# Fitting a nanobody to an acidic S4 domain protein

The target is an RNA-binding S4 domain-containing protein from Kineococcus: MEPEVEPEVVEVTGVVRLGQFLKLAGAVETGGQAREALLAGDVTVNEEVEERRGRQLSDGDLVELGGGAWTVHVMG

The starting binder is a nanobody: QVQLVESGGGLVQPGGRLRLSCAASGFTFRLYNMQWYRQSPGTERELVAAINLSGKRTDYGDSVKGRFTISRDNAKTTVYLEMNSLKPEDTATYYCSALKRRLQYWGRGTQVTVSS

Co-folded model of the target and the binder:
């Protein structure tokens, strides 16, 4: 039994915040959906619940929501 | 080894109450959405209640809304189902389930019978 599938790598440039990242990654369609998911405690960053949509993400961060998982790759 | 062990089922009169517990082990409980399902003979398994990681979001099946309450205690790795105003139609085997992305685990179920 395989407990997990590998996260999708999402490439970003510069500073990206969690709310923007969720839209960029396709985890949600709108900023409102991102806000609702975060406030409900449905999102984790590095396996800790994160409720702030303004959380700045670093290279290598693991973001999870629902059935999806994404790794942040910050490009030069 | 993953385990989900339901308890608290039994025989109760209509209008009564029961509290189901589901003790979890073998996985990181705080990272899983938790659910209760039920199934009676001749029917498909149906969602009764669900609760997200933090406990802030809950959802209920239409037939139990207002009568049942799901909750979780991450420190005790346990999910609960408080069942009030029980009806004969609530008679079923109740199953605990844990869901994270593509992974879903199931308990073996506990019987709830509502009868005079």
């Amino acid at each position: 039994m395989e407990p997990e599938v590998e996260p999708e790598v999402v490439e970003v440039t510069g500073v990206v915040r969690l709310g923007q990242f969720l839209k960029l990654a396709g985890a949600v369609e709108t900023g409102g959906q991102a806000r609702e998911a975060l406030l409900a405690g449905d999102v984790t960053v590095n396996e800790e619940v994160e409720e702030r949509r303004g959380r700045q993400l670093s290279d290598g961060d693991l973001v999870e929501l629902g059935g999806g998982a994404w790794t942040v790759h910050v490009m030069g | 080894q993953v385990q989900l062990v339901e308890s608290g089922g039994g025989l109760v009169q209509p209008g009564g109450r029961l509290r189901l517990s589901c003790a979890a082990s073998g996985f990181t409980f705080r990272l899983y959405n938790m659910q209760w399902y039920r199934q009676s003979p001749g029917t498909e398994r149906e969602l009764v209640a669900a609760i997200n990681l933090s406990g802030k979001r809950t959802d209920y099946g239409d037939s139990v809304k207002g009568r049942f309450t799901i909750s979780r205690d991450n420190a005790k790795t346990t999910v609960y189902l408080e069942m009030n105003s029980l009806k004969p139609e609530d008679t079923a085997t109740y199953y605990c389930s844990a869901l994270k992305r593509r992974l879903q685990y199931w308990g073996r179920g506990t019987q709830v019978t509502v009868s005079s």

The site is mostly loops and is rich in acidic residues. It spans the target's N-terminal segment, a helix end at Leu39 and Ala40, the stretch from Gly41 to Glu51, and a patch where Glu64 lies beside Gly66 to Ala69. The nanobody meets it with its three binding loops, CDR1, CDR2 and CDR3. Numbering is sequential along each chain and follows no antibody scheme.

Every structure here is predicted, and every change in binding is a model's judgment of that structure, with nothing measured. Each mutant is built on the best design so far, the baseline, and compared with it.

## The charged side chains of CDR2 and CDR3

The binder's Arg101 forms salt bridges with target Glu4 and Glu64 and rests against Gly67, Gly68 and Ala69. What does Arg101Tyr do? It scores below the baseline. The model cannot place this mutant with confidence, so we can only infer that a bulky, rigid ring suits the patch poorly.

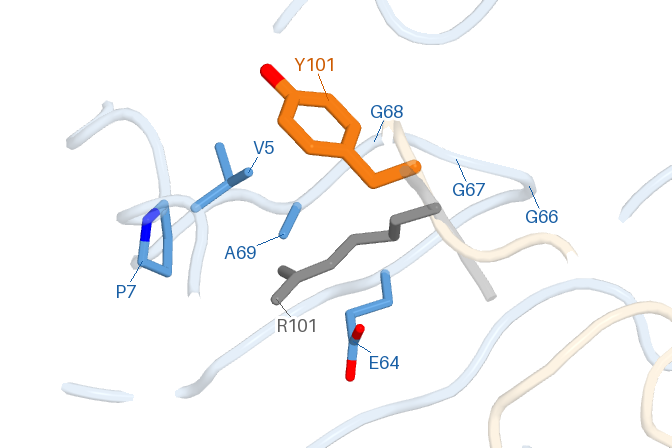
Arg101Tyr near target Glu64 and Gly66 to Ala69, with the old side chain gray, the new one orange and target residues blue. Each close-up shows one of several predicted models, with close polar atoms joined by dashes; the text follows the consensus of the predictions, so the two can differ.

In CDR2, Ser54 hydrogen-bonds to the backbone of target Ala40, while Lys56 leans on that alanine and pairs with target Glu51. How do Ser54Leu and Lys56Tyr fare together? The pair scores below the baseline and yields no reliable pose. Lost polar contacts or added bulk could be responsible, and neither mutation can be singled out.

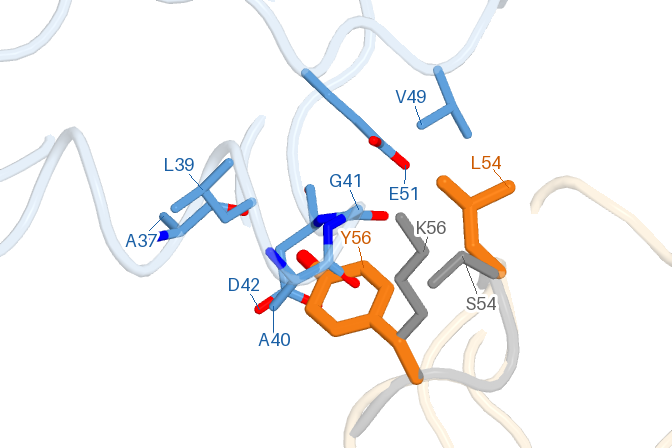
Ser54Leu and Lys56Tyr, overlaid on the earlier design's pose, near target Ala40, Gly41 and Glu51.

Next door, the binder's Arg57 touches target Ala40 and makes a salt bridge with Asp42. What follows from Arg57Asp? The mutant scores below the baseline. Its placement is uncertain, but an acid facing the target's Asp42 would plausibly turn attraction into repulsion.

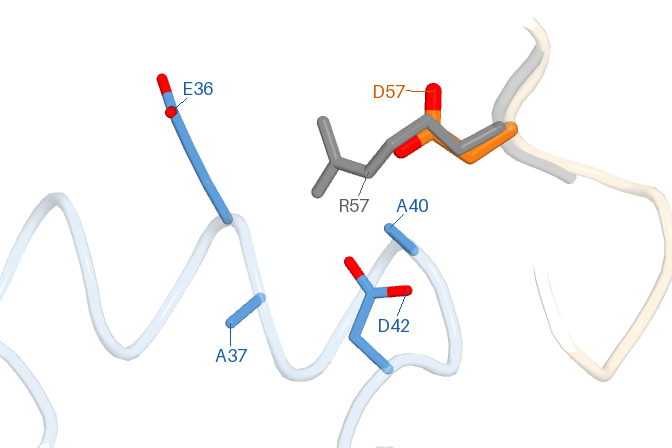
Arg57Asp, overlaid on the earlier design's pose, near target Ala40 and Asp42.

Lys100 in CDR3 pairs with target Glu4 and Glu64. Does Lys100Arg make a difference? It scores above the baseline and is carried forward. Arg100 bridges target Glu47 and Glu64, while the binder's Arg101 loses its packing against target Gly67. Arginine's longer reach and broad charged head probably help it span these carboxylates.

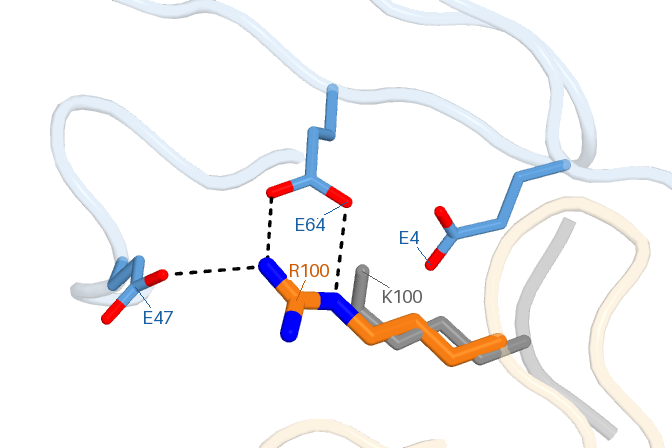
Lys100Arg among target Glu4, Glu47 and Glu64.

## Around target Glu47 and Val49, and the flank of CDR3

The binder's Arg30 hydrogen-bonds to the backbone of target Glu47, and its Ser54 bonds to target Ala40 while lying against Gly41. Where do Arg30Ser and Ser54Lys leave us? Together they score below the baseline. Lys54 reaches target Val49, but Ser30 holds no lasting contact. The new packing may not repay the lost backbone hydrogen bonds, though each mutation's share is unknown.

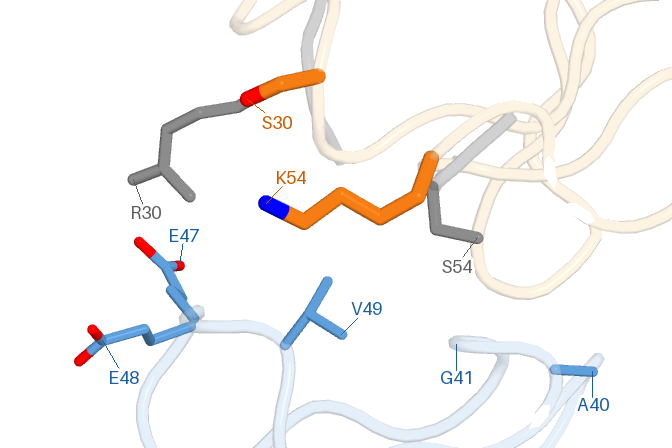
Arg30Ser and Ser54Lys with target Ala40, Gly41, Glu47 and Val49.

Binder Leu53 only grazes target Gly41, Thr44 and Val49, and binder Leu103 just brushes target Glu4. What about Leu53Ile with Leu103Thr? This mutant scores above the baseline, and both mutations stay. Ile53 settles against target Val49, while Thr103 lightly meets Glu2 and Glu4. A snugger hydrophobic contact may help, as may a polar residue beside the acids, but the effects cannot be separated.

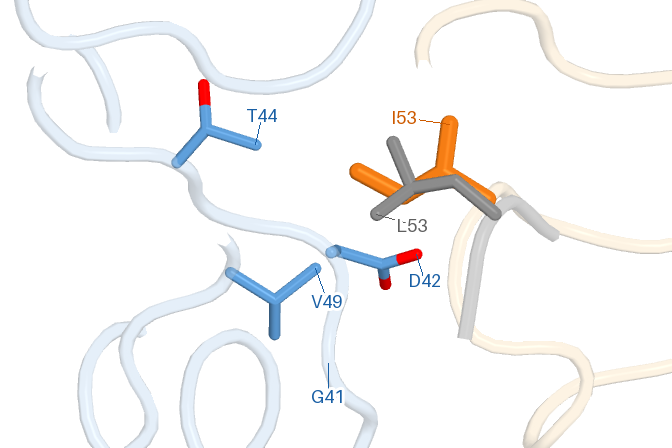
Leu53Ile beside target Gly41, Thr44 and Val49.

Tyr32 in CDR1 has no consistent partner in this baseline, and the binder's Thr103 only skims target Glu2 and Glu4. What should we expect of Tyr32Leu and Thr103Ser? They score far below the baseline. Leu32 also finds no partner, and Ser103 skims target Glu2 to Glu4. Elsewhere, binder Ile53 gains contact with target Asp42, and binder Arg101 leaves target Ala69. These small shifts do not explain so large a drop.

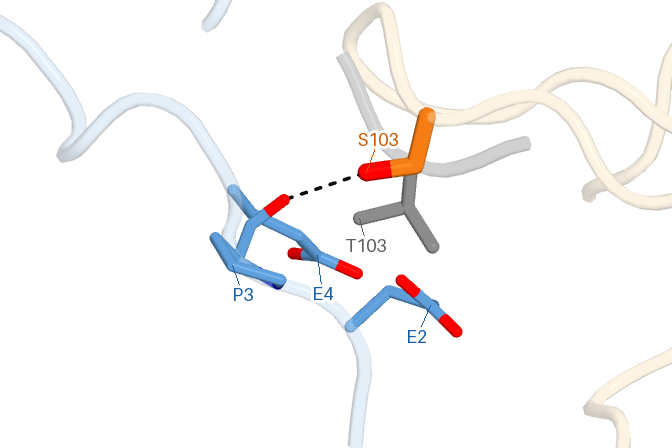
Thr103Ser beside target Glu2, Pro3 and Glu4.

The binder's Leu31 lies against target Glu47, whereas its Gln104 makes no stable contact. How does Leu31Ala with Gln104Glu compare? It scores far below the baseline. Neither new residue engages the target, and binder Asn52 stops packing against target Asp42, although binder Ile53, Ser54 and Arg100 gain packing. Losing leucine's surface could be costly, and so could bringing negative charge to an acidic target.

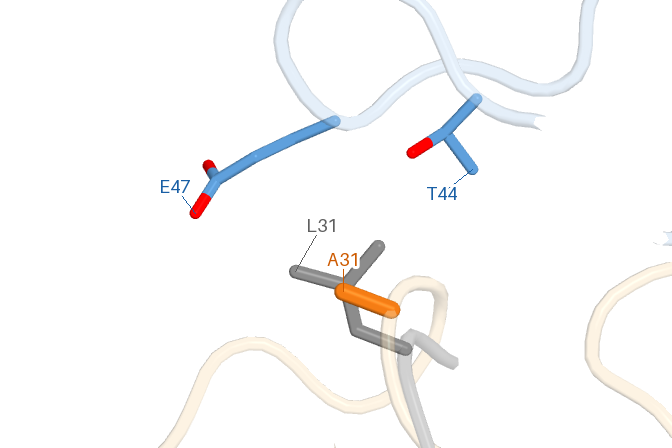
Leu31Ala near target Thr44 and Glu47.

Back in CDR2, Ser54 sits at target Ala40 and Gly41, and Arg57 pairs with target Asp42. What if we make Ser54Arg and Arg57Lys? The result scores far below the baseline, with no dependable pose. Arginine may crowd position 54, or lysine may pair less well with the aspartate. Extra positive charge is evidently not enough by itself.

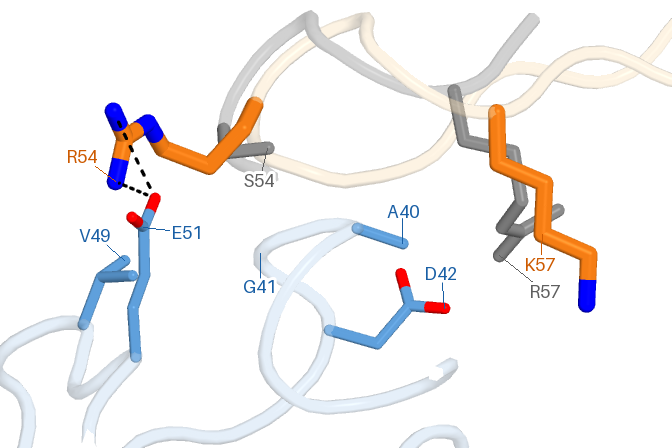
Ser54Arg and Arg57Lys near target Ala40, Gly41 and Asp42.

## CDR3 and the patch around target Glu64

In the current baseline, the binder's Arg100 forms salt bridges with target Glu4, Glu47 and Glu64. What does Arg100His bring? It scores below the baseline. His100 offers only a hydrogen bond to target Glu64, and binder Arg101 slips off target Ala69. Shorter and mostly uncharged, histidine probably cannot gather the surrounding acids.

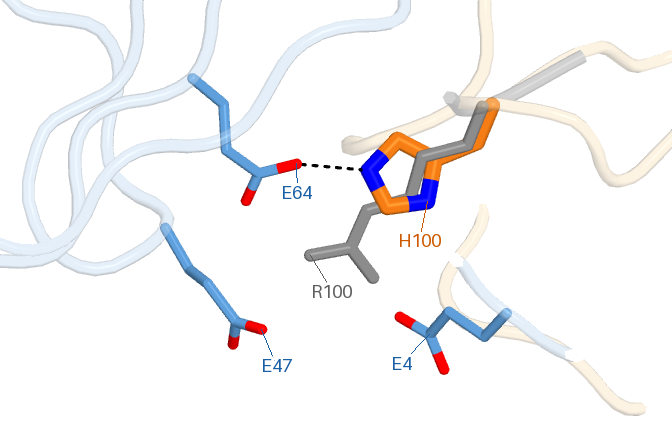
Arg100His among target Glu4, Glu47 and Glu64.

Its neighbour Arg101 pairs with target Glu4 and Glu64 and presses against Glu64 and Ala69. How does Arg101Val fare? It scores above the baseline and replaces it. Val101 nestles against target Gly67 and Gly68. Binder Tyr32 now packs against target Glu2 and hydrogen-bonds to it, while binder Arg102 loses its packing with target Val5. Glycines leave backbone exposed, and a compact side chain may fit there well enough, with the new tyrosine contact, to outweigh the lost salt bridges.

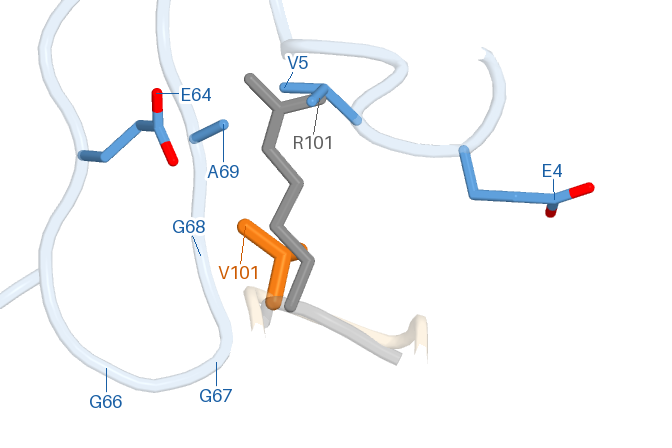
Arg101Val with target Glu4, Glu64, Gly67 and Gly68.

With the binder's Val101 resting on target Gly67 and Gly68, what does the extra carbon of Val101Ile do? This mutant scores below the baseline. Ile101 contacts target Val5, Glu64 and Gly67. Binder Tyr32 lets go of target Glu2 and, along with Thr103, meets target Pro3. The larger side chain seems to shift the fit at the expense of the tyrosine's hydrogen bond.

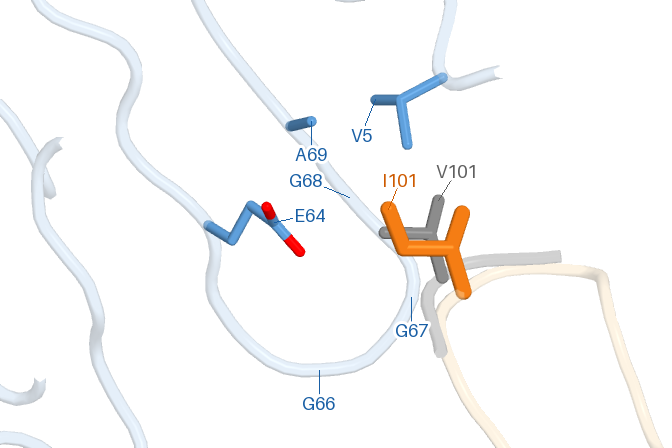
Val101Ile with target Val5, Glu64, Gly67 and Gly68.

## From the target's helix end to its N-terminus

Binder Lys56 touches target Ala40 and pairs with Glu51, and binder Thr103 now rests on target Glu4. What comes of Lys56Leu with Thr103Arg? The combination scores far below the baseline. Leu56 keeps the alanine contact without the salt bridge, and Arg103 lies against target Pro3. The missing charge pair is a likely cause, though the arginine may contribute.

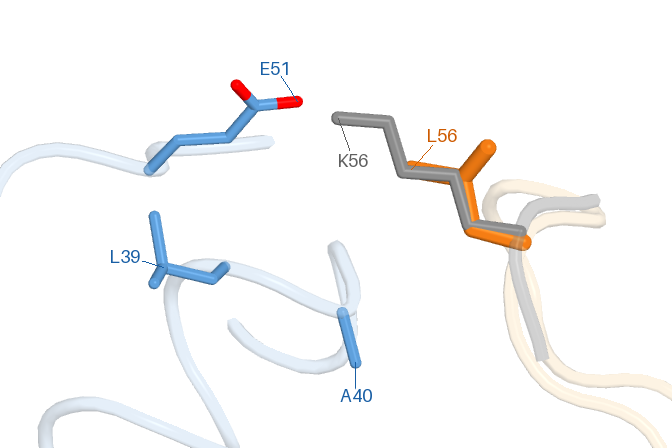
Lys56Leu beside target Leu39, Ala40 and Glu51.

The binder's Leu31 covers target Glu47, and its Arg57 pairs with target Asp42. What happens with Leu31Arg and Arg57Glu? They score far below the baseline, and the model settles on no convincing pose. Repulsion from the target's Asp42 would agree with Arg57Asp, but the effect of replacing the leucine remains unknown.

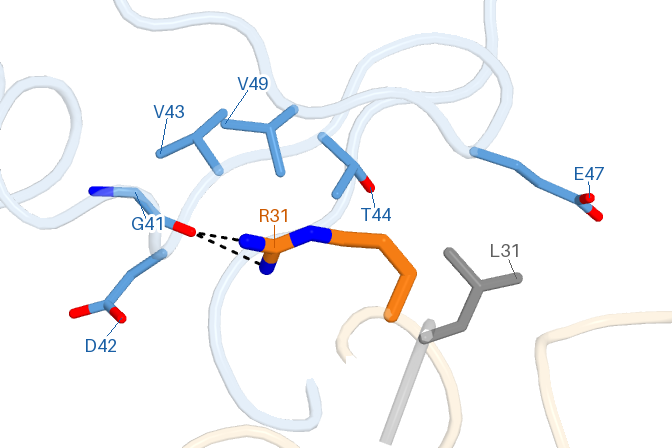
Leu31Arg near target Thr44, Glu47 and Val49.

Binder Arg100 now bridges target Glu47 and Glu64. What if Arg100Lys restores the starting residue? The mutant scores far below the baseline and cannot be placed reliably. The preference for arginine is larger than before, perhaps because position 101 no longer supplies a charge for the target's Glu64.

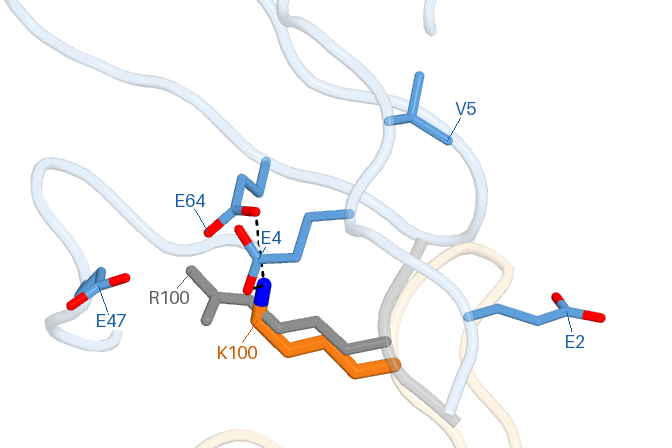
Arg100Lys among target Glu2, Glu4, Glu47 and Glu64.

The binder's Tyr32 lies against target Glu2 and hydrogen-bonds to it. What does Tyr32Leu do alone? It scores far below the baseline, leaving no trustworthy pose. Leucine lacks both the ring and the hydroxyl, and either could matter. The earlier mutant carrying Leu32 fell before this contact appeared, so tyrosine may also support the shape of the loops.

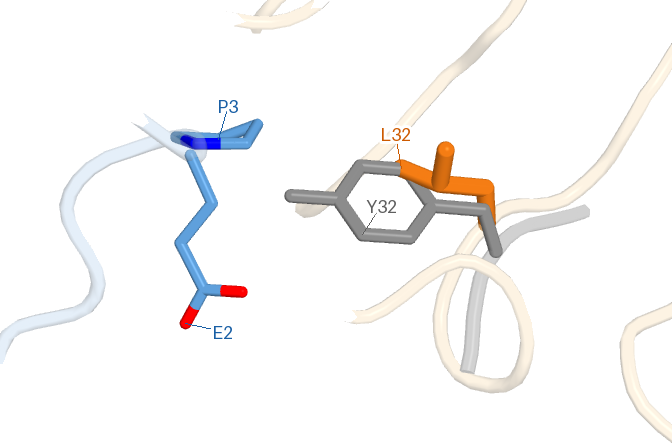
Tyr32Leu beside target Glu2 and Pro3.

Binder Lys56 still reaches across target Ala40 to Glu51. How does Lys56Ala turn out? It scores far below the baseline. Its pose is uncertain, but alanine can supply neither the salt bridge nor much packing. This single mutation suggests that the lysine matters in itself, consistent with the paired mutants that put tyrosine or leucine here.

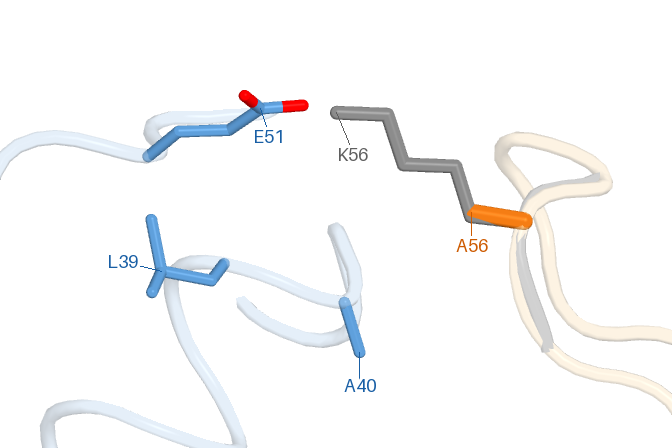
Lys56Ala, overlaid on the earlier design's pose, near target Leu39, Ala40 and Glu51.

Binder Ser54 bonds to the backbone of target Ala40 and touches Gly41, while binder Tyr105 has no regular partner. Where do Ser54Ala and Tyr105Met land? They score above the baseline and are kept. Ala54 gives up the hydrogen bond but stays against target Gly41, and Met105 just brushes target Pro3. Binder Lys56 gains a hydrogen bond to the backbone of target Leu39, and binder Arg57 and Thr103 pack against target Ala40 and Pro3, respectively. A small residue at 54 may let CDR2 settle closer, though the methionine could also deserve credit.

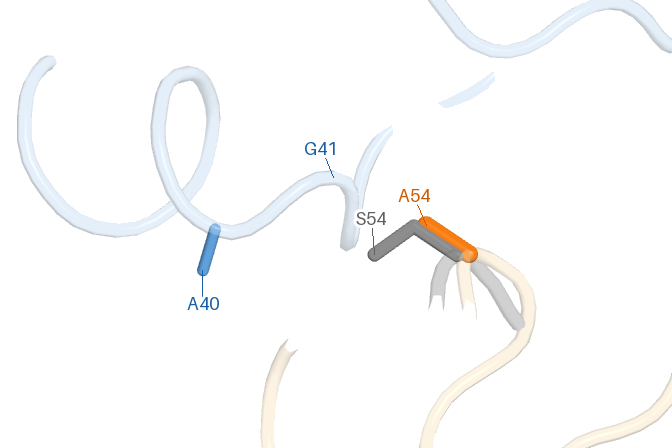
Ser54Ala beside target Ala40 and Gly41.

## The whole interface

The best design carries Leu53Ile, Ser54Ala, Lys100Arg, Arg101Val, Leu103Thr and Tyr105Met. It scores far above the starting nanobody, and its interface is predicted with confidence.

Its sequence is: QVQLVESGGGLVQPGGRLRLSCAASGFTFRLYNMQWYRQSPGTERELVAAINIAGKRTDYGDSVKGRFTISRDNAKTTVYLEMNSLKPEDTATYYCSALRVRTQMWGRGTQVTVSS

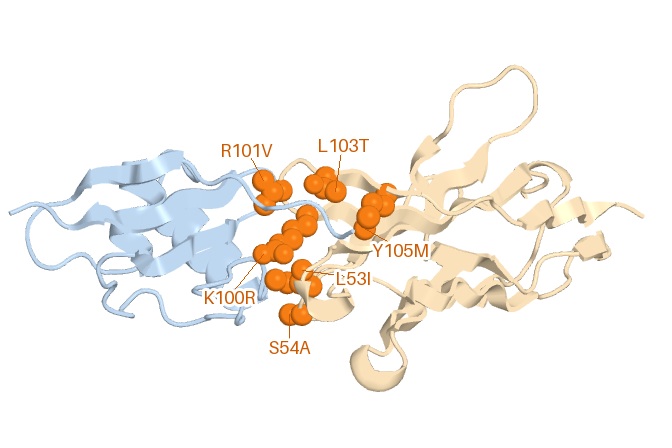
The final complex, with the target pale blue, the binder pale orange and the side chains that differ from the start as orange spheres.

What, then, does this target want? The predictions favor positive charges in particular places on the binder: arginine at 100 among target Glu2, Glu47 and Glu64, lysine at 56 for Glu51, and arginine at 57 for Asp42. They also favor tyrosine at 32 against target Glu2, and compact valine at 101 on the glycine-rich patch.

With less certainty, because the mutations came in pairs, they favor binder Arg30 and Leu31 at target Glu47, Ile53 on target Val49, a small residue at 54 against target Gly41, and threonine at 103 by target Pro3.

They disfavor acids at binder position 57, removing Lys56 or Tyr32, lysine or histidine at 100, and side chains larger than valine at 101. Every mutant with a large residue at 54 also falls behind. Even on so acidic a surface, the model prefers positive charge where it meets a specific carboxylate, and small, close-fitting side chains where the target presents glycines.